Engineer: A lone tryptophan marks the site on our target, a putative transcriptional regulator. Facing that site is a 94-residue helical minibinder.

The target sequence is MENREENLVKKTCRELGITQKELAKKIGVPNGTVNRWASTDDIPKMTVLALKLLMENRELKTGIEYITKGFSIFSKHQQKATV

The starting binder is SKAKEKIYKDYKENMEGMEQMLEDGSAETMKANIKKMAKSSKDPNIKKAAEELLKEIEEAEKNGELSDEKLAKMLLRGIDIHNALMAALEKAAQ

In silico complex, binder last:
């Protein structure tokens, strides 16, 4: 059942549908840092927790913004009258 | 120019700070680097967000409520602030 361990960086990229390069940009570190975590499986404890939260929160899109324009437009229209 | 050199220095320091927060994971490291984000920002919205996050970390510490899980959730907010700052610094360098 659990005969292979998937590296958490690779799992995160697969579940979020992004590359390691895109993950590095998403969490604000150099590409080399993410590549090292993926290749060595030496991932700091706080990074492990943060990656797990990213996967749990993807549907809410908390803390992660690649399309700033869409978010900005949404914020400007928050005060529309509702029914 | 001197202005661009400062922007590049701020960019590098905040990139290294993000790595430190992830690698070390302590409240002390997180608070120190959030303070640097606030200091590096000329955008009052980014500065305010960093100062509010810093205050929340300090209050959680005072109340004995700062678990690793809570600190990781606060780190996700720090990532948002960091990325907004890095985008602003990139634009200023152009």
């Amino acid at each position: 059942m659990e005969n292979r361990e998937e590296n958490l960086v690779k799992k995160t990229c697969r579940e979020l549908g992004i590359t390691q390069k895109e993950l590095a940009k998403k969490i604000g570190v150099p590409n080399g840092t993410v590549n090292r975590w993926a290749s060595t499986d030496d991932i700091p404890k706080m990074t492990v927790l943060a990656l797990k939260l990213l996967m749990e929160n993807r549907e809410l899109k908390t803390g992660i913004e690649y399309i700033t324009k869409g978010f900005s437009i949404f914020s400007k229209h928050q005060q529309k009258a509702t029914v | 120019s001197k202005a661009k050199e400062k922007i590049y220095k701020d960019y590098k320091e905040n990139m290294e700070g993000m790595e430190q927060m992830l690698e070390d994971g302590s409240a002390e490291t997180m608070k120190a680097n959030i303070k640097k984000m606030a200091k590096s920002s000329k955008d009052p919205n980014i500065k305010k967000a960093a100062e509010e996050l810093l205050k929340e970390i300090e209050e959680a510490e005072k109340n004995g409520e700062l678990s690793d899980e809570k600190l990781a959730k606060m780190l996700l907010r720090g990532i948002d602030i960091h990325n907004a700052l890095m985008a602003a610094l990139e634009k200023a360098a152009q």

Analyst: All the structures and outcomes here come from computation, and none from laboratory measurement.

Engineer: What does Glu65Pro do, in a loop of the binder?

Analyst: That design is predicted to bind far worse. Glu65 has no steady contact with the target, yet with proline the binder cannot be placed reliably. The contacts don't explain this, though proline may restrict a loop that positions the helices.

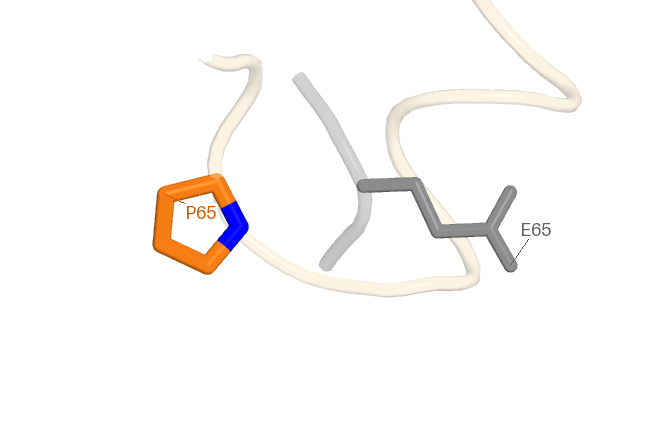
Glu65Pro is overlaid on the earlier pose, with the old side chain gray and the new one orange, and no target residue (blue in close-ups) near enough to draw. Dashes in these pictures mark polar contacts in a single prediction; the text goes by what most predictions agree on, which may be fewer bonds.

Engineer: And Glu23Leu, in the binder's first helix?

Analyst: Predicted binding is far worse. Glu23 forms a salt bridge with the target's Arg36 and rests against its Pro44. Leucine gives up both and touches the target's Trp37 instead. That hydrophobic contact, even with added packing elsewhere, apparently cannot replace the charge pair.

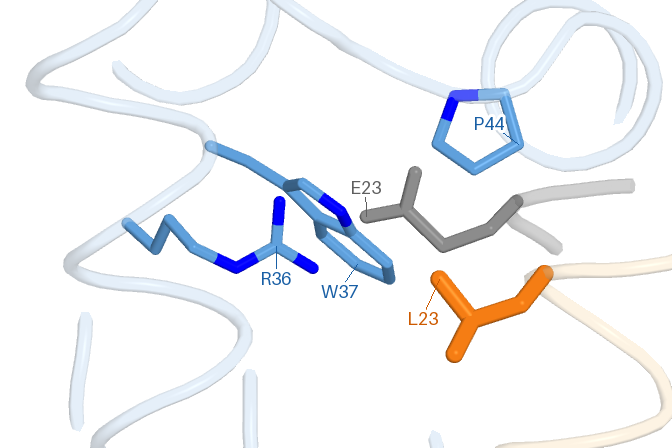
Glu23Leu is shown with target residues Arg36, Trp37 and Pro44.

Engineer: What about Glu19Trp, a turn earlier?

Analyst: It is predicted to bind far worse. Glu19 lies against the target's Val29 and Pro30 and hydrogen-bonds to its Thr33. With tryptophan, no dependable arrangement of the complex emerges, perhaps because the large indole ring lacks room.

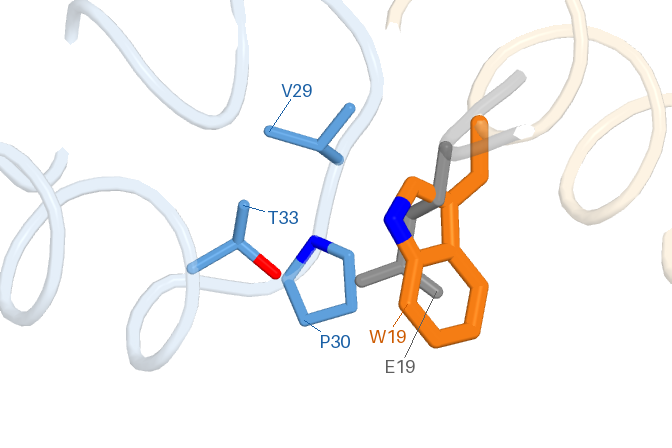
Glu19Trp appears beside target residues Val29, Pro30 and Thr33.

Engineer: How does Glu23Gln fare?

Analyst: Worse, by prediction. Glutamine has nearly the shape of glutamate and keeps the contact with the target's Pro44, but it is neutral, and the salt bridge to Arg36 disappears. This suggests that the charge itself matters.

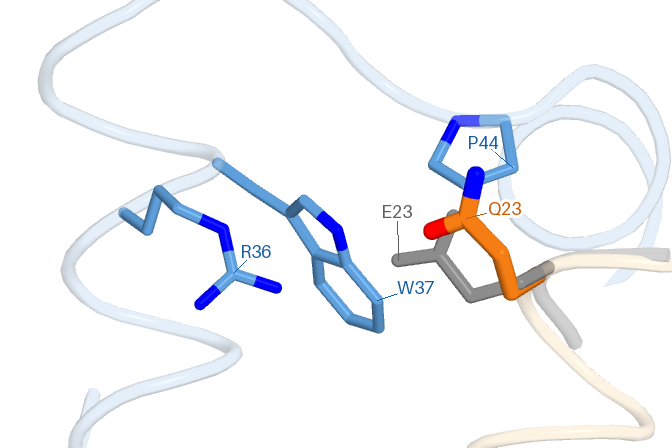
Glu23Gln is drawn with the target's Arg36, Trp37 and Pro44.

Engineer: And Glu23Pro?

Analyst: This design is expected to bind far worse. The acid that paired with the target's Arg36 is gone, and the binder finds no reliable placement. Proline also lacks the backbone hydrogen-bond donor a helix uses, so it may distort the first helix.

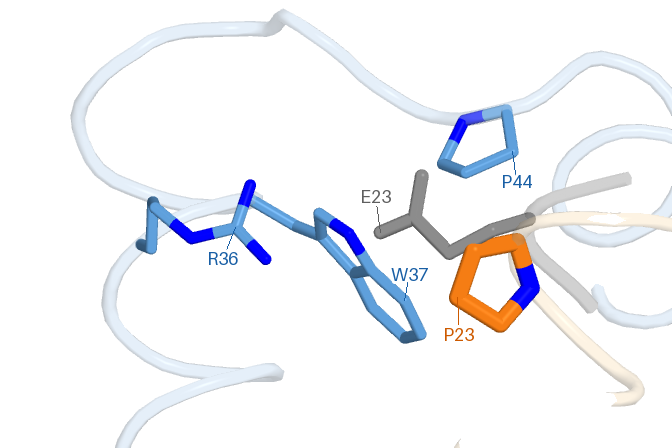
Target residues Arg36, Trp37 and Pro44 accompany Glu23Pro.

Engineer: What happens with Met15Phe, earlier in that helix?

Analyst: Modelled binding gets worse. Methionine touches the target's Val29 and Pro30, while phenylalanine keeps only Pro30. The binder's His82 also loses its packing and hydrogen bond with the target's Gly28. A rigid ring may follow this target loop less well than a flexible chain.

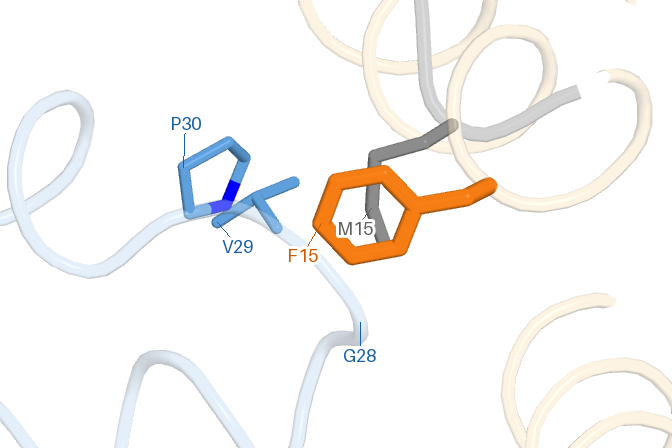
Met15Phe is shown with the target's Gly28, Val29 and Pro30.

Engineer: What about Met18Gln, one turn along?

Analyst: The prediction is far worse binding. Met18 covers the target's Gly28 and Val29. Glutamine keeps Gly28 and hydrogen-bonds to the backbone of the target's Ile27, but loses Val29. Elsewhere, binder Leu75 gains target Ala50, while binder Leu22 stops packing against target Thr47. The new hydrogen bond seems a poor trade for nonpolar coverage.

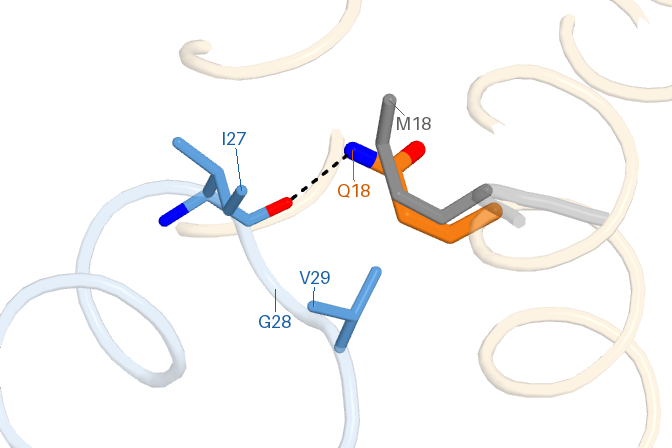
Met18Gln appears with target residues Ile27, Gly28 and Val29.

Engineer: And Asn83Leu, in the binder's fourth helix?

Analyst: It is predicted to bind worse. Asparagine's amide hydrogen-bonds to the backbone of the target's Lys26. Leucine's side chain cannot, and only grazes that residue and its neighbours Lys25 and Gly28. Packing between binder Leu22 and target Thr47 also goes. This spot probably suits a polar group.

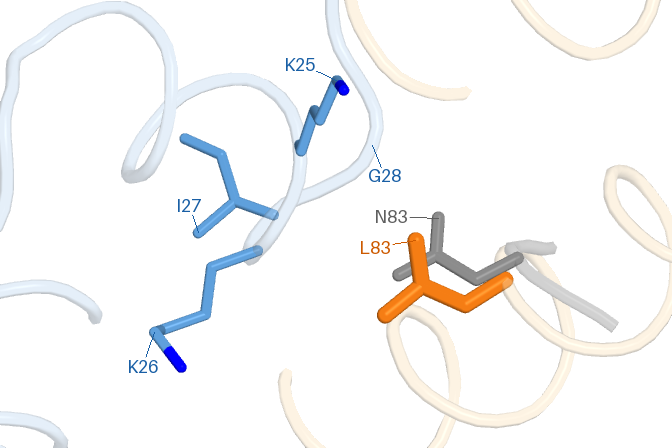
Asn83Leu is drawn with the target's Lys25, Lys26, Ile27 and Gly28.

Engineer: Back in the first helix, what does Met21Arg do?

Analyst: Computed binding becomes far worse. Met21 only brushes the target's Met46, but arginine leaves the binder's placement uncertain. So faint a contact hardly explains that; the charge might disturb the binder's own packing.

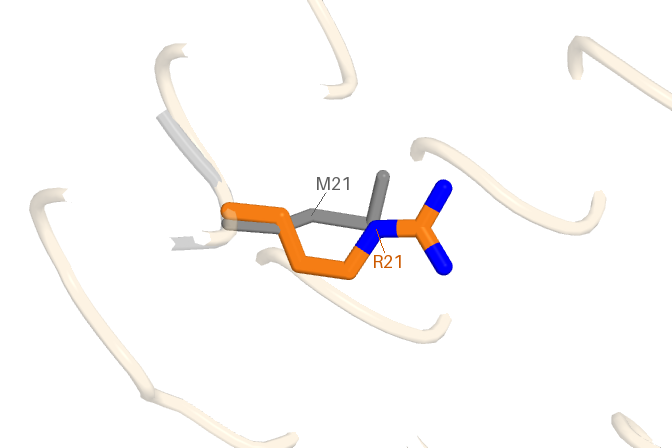
Met21Arg is shown with no target residue close enough to draw.

Engineer: How about Leu75Trp, in the fourth helix?

Analyst: That mutation is predicted to make binding far worse. Leu75 sits against the target's Met46, and tryptophan reaches its Thr47 and Ala50 as well. But the binder shifts. Although some contacts form elsewhere, its Met15 leaves target Val29 and Pro30, and its Met18 leaves target Gly28. The extra bulk seems to lever part of the first helix away.

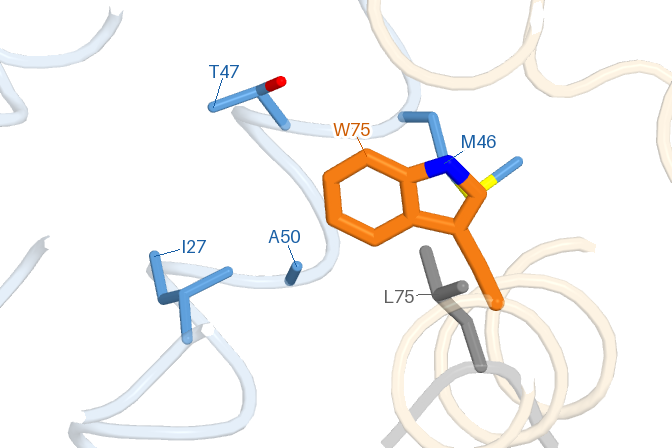
Leu75Trp appears with target residues Ile27, Met46, Thr47 and Ala50.

Engineer: And Leu22Phe, in the first helix?

Analyst: It is predicted to bind better, and replaces the starting sequence as the working design. Leu22 meets the target's Thr47 through packing and a backbone hydrogen bond. Phenylalanine keeps both and also reaches the target's Ile27, Val29 and Trp37, so the ring probably fills a hydrophobic hollow that leucine leaves partly empty. Nearby, binder Glu19 moves its packing from target Val29 to Thr33.

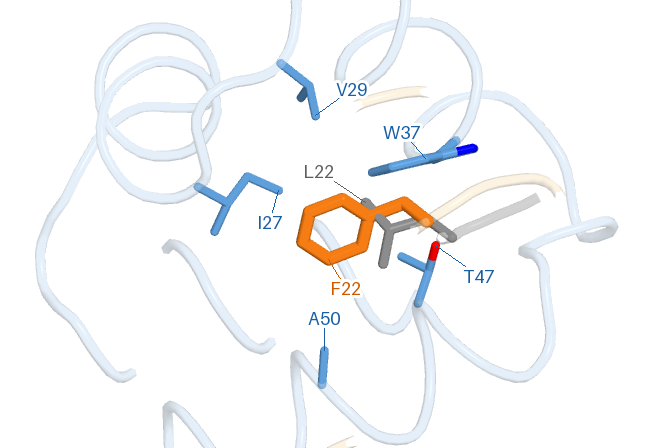
Leu22Phe is shown among the target's Ile27, Val29, Trp37, Thr47 and Ala50.

Engineer: With Phe22 in place, what does Met15Gln do?

Analyst: Predicted binding is about the same, so Met15 stays. Glutamine lies against the target's Val29 and Pro30 just as methionine does. Taken with the phenylalanine result at position 15, this suggests that a slender, flexible shape matters more there than polarity.

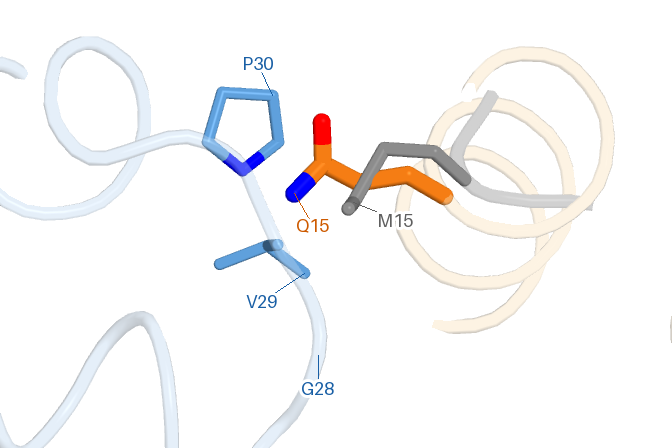
Met15Gln is drawn beside target residues Gly28, Val29 and Pro30.

Engineer: What about Glu59Gln, in the binder's third helix?

Analyst: The prediction is essentially unchanged, and the mutation is not kept. Neither side chain has a lasting contact with the target, so this charge appears dispensable.

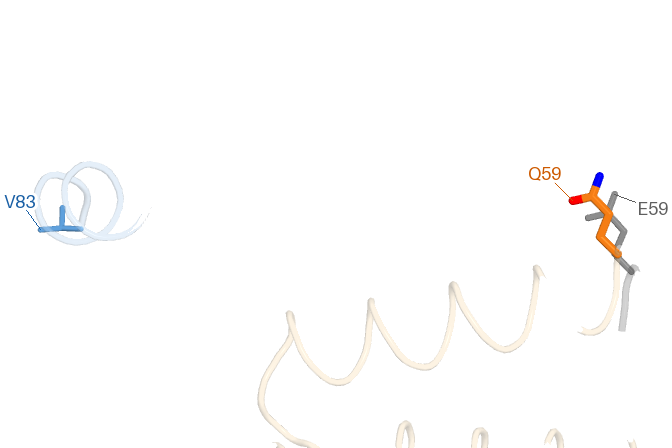
Glu59Gln appears with the target's Val83.

Engineer: And Leu76Ala, in the fourth helix?

Analyst: It is expected to bind far worse than the working design. Leu76 nestles against Ala50, Leu53 and Leu54 on a target helix, and alanine holds none of them. The binder shifts, and its Phe22 loses the backbone hydrogen bond to target Thr47. Leucine likely serves as a hydrophobic anchor.

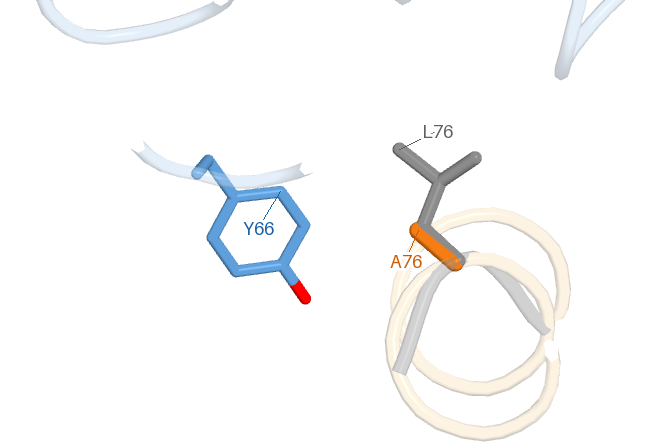
Leu76Ala is shown with the target's Tyr66, the old binder overlaid on the new pose.

Engineer: How does Glu56Pro fare, in the third helix?

Analyst: Far worse in predicted binding. Glu56 makes no consistent target contact, yet proline leaves the complex without a trustworthy arrangement. The contacts offer no reason, but a disrupted helix could unsettle the fold behind the interface.

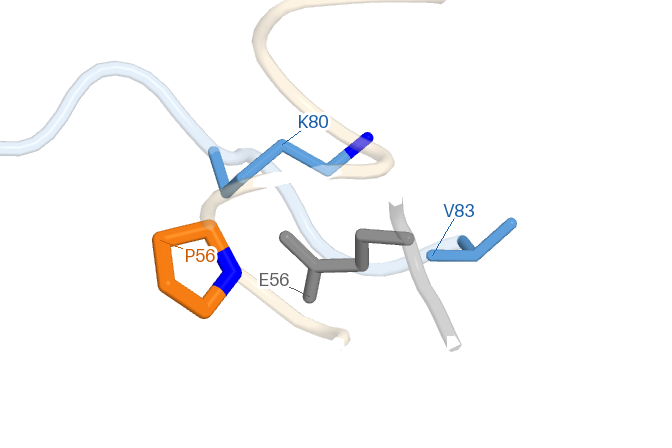
Glu56Pro is overlaid on the earlier pose, with target residues Lys80 and Val83.

Engineer: What happens with Leu71Trp, in the fourth helix?

Analyst: This design is predicted to bind far worse. Both side chains touch the target's Met46, so the larger ring gains no partner. Meanwhile binder Phe22 loses its backbone hydrogen bond to target Thr47, and binder Leu76 loses target Leu54. As at position 75, bulk may keep the binder from seating well.

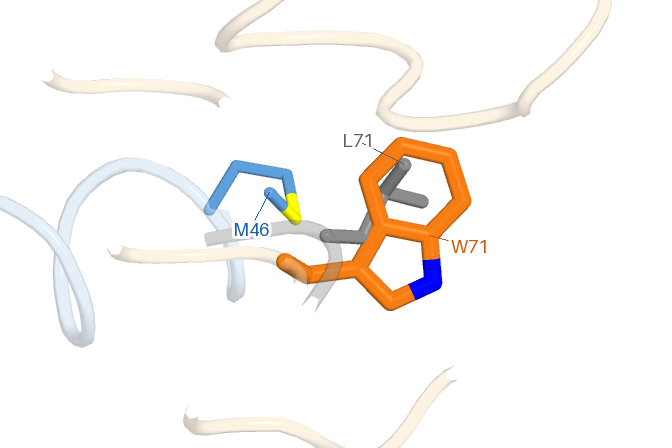
Leu71Trp appears with the target's Met46, the old binder overlaid on the new pose.

Engineer: And Glu19Val, in the first helix?

Analyst: Modelled binding is better, and Val19 joins Phe22 in the working design. Glutamate touches the target's Pro30 and Thr33, hydrogen-bonding to the latter. Valine gives up that bond but touches both, along with Val29. Binder Met18 and Glu23 also gain packing against target Val29 and Pro44 respectively, although Phe22 loses its backbone hydrogen bond. A compact nonpolar side chain seems to let the helix fit more snugly.

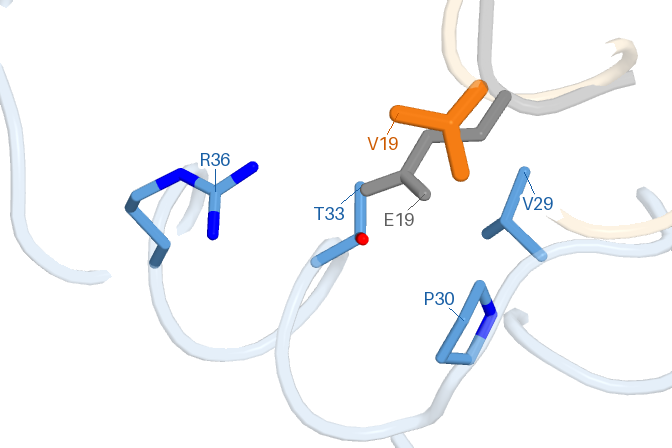
Glu19Val is drawn with target residues Val29, Pro30, Thr33 and Arg36.

Engineer: What about Val19Phe?

Analyst: It is predicted to bind far worse, so valine stays. Phenylalanine keeps the target's Thr33 but loses Val29 and Pro30. The packing just gained by binder Met18 and Glu23 goes too, though Phe22's hydrogen bond returns. Together with tryptophan at this position, that suggests aromatic rings are too large here.

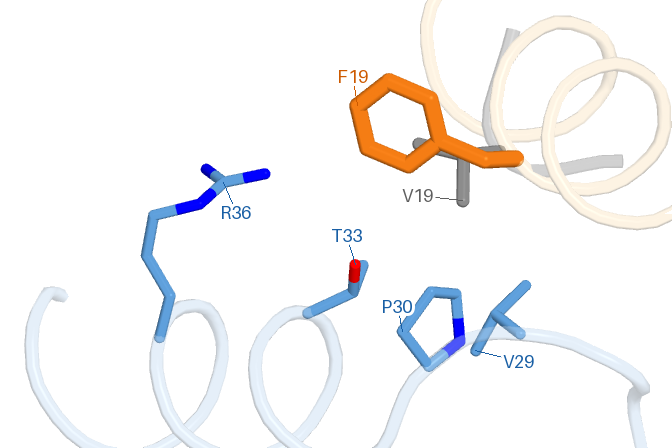
Val19Phe is shown with the target's Val29, Pro30, Thr33 and Arg36.

Engineer: Which design comes out best overall?

Analyst: Glu19Val/Leu22Phe, which is predicted to bind far better than the start and has a confidently modelled interface.

Its sequence is SKAKEKIYKDYKENMEGMVQMFEDGSAETMKANIKKMAKSSKDPNIKKAAEELLKEIEEAEKNGELSDEKLAKMLLRGIDIHNALMAALEKAAQ

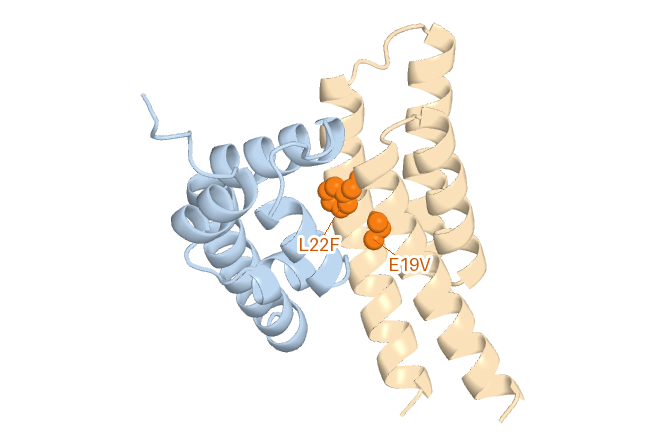
The whole final complex is shown with the target pale blue, the binder pale orange and the Glu19Val/Leu22Phe side chains as orange spheres.

Engineer: So what does this target want from a binder?

Analyst: The predictions favor a closely fitted hydrophobic face built from the binder's first and fourth helices. On the first, that means an aromatic ring at 22 reaching the target's Ile27, Val29, Trp37 and Thr47, with a compact valine at 19, methionine at 18 and a flexible chain at 15 along the neighbouring target loop. On the fourth, they favor leucine at 71 and 75 against the target's Met46, and at 76 against its Ala50, Leu53 and Leu54.

They also favor an acid at binder position 23 for the target's Arg36, and a hydrogen-bonding side chain at 83 for its Lys26 backbone. Binder Asp68 pairs with target Lys45, and binder His82 bonds to the target's Gly28 backbone, though no mutation tests either directly.

The predictions argue against aromatic bulk at binder positions 15, 19, 71 and 75, shrinking 76 to alanine, arginine at 21, and proline at 23, 56 or 65, even where the original residue has no steady contact with the target.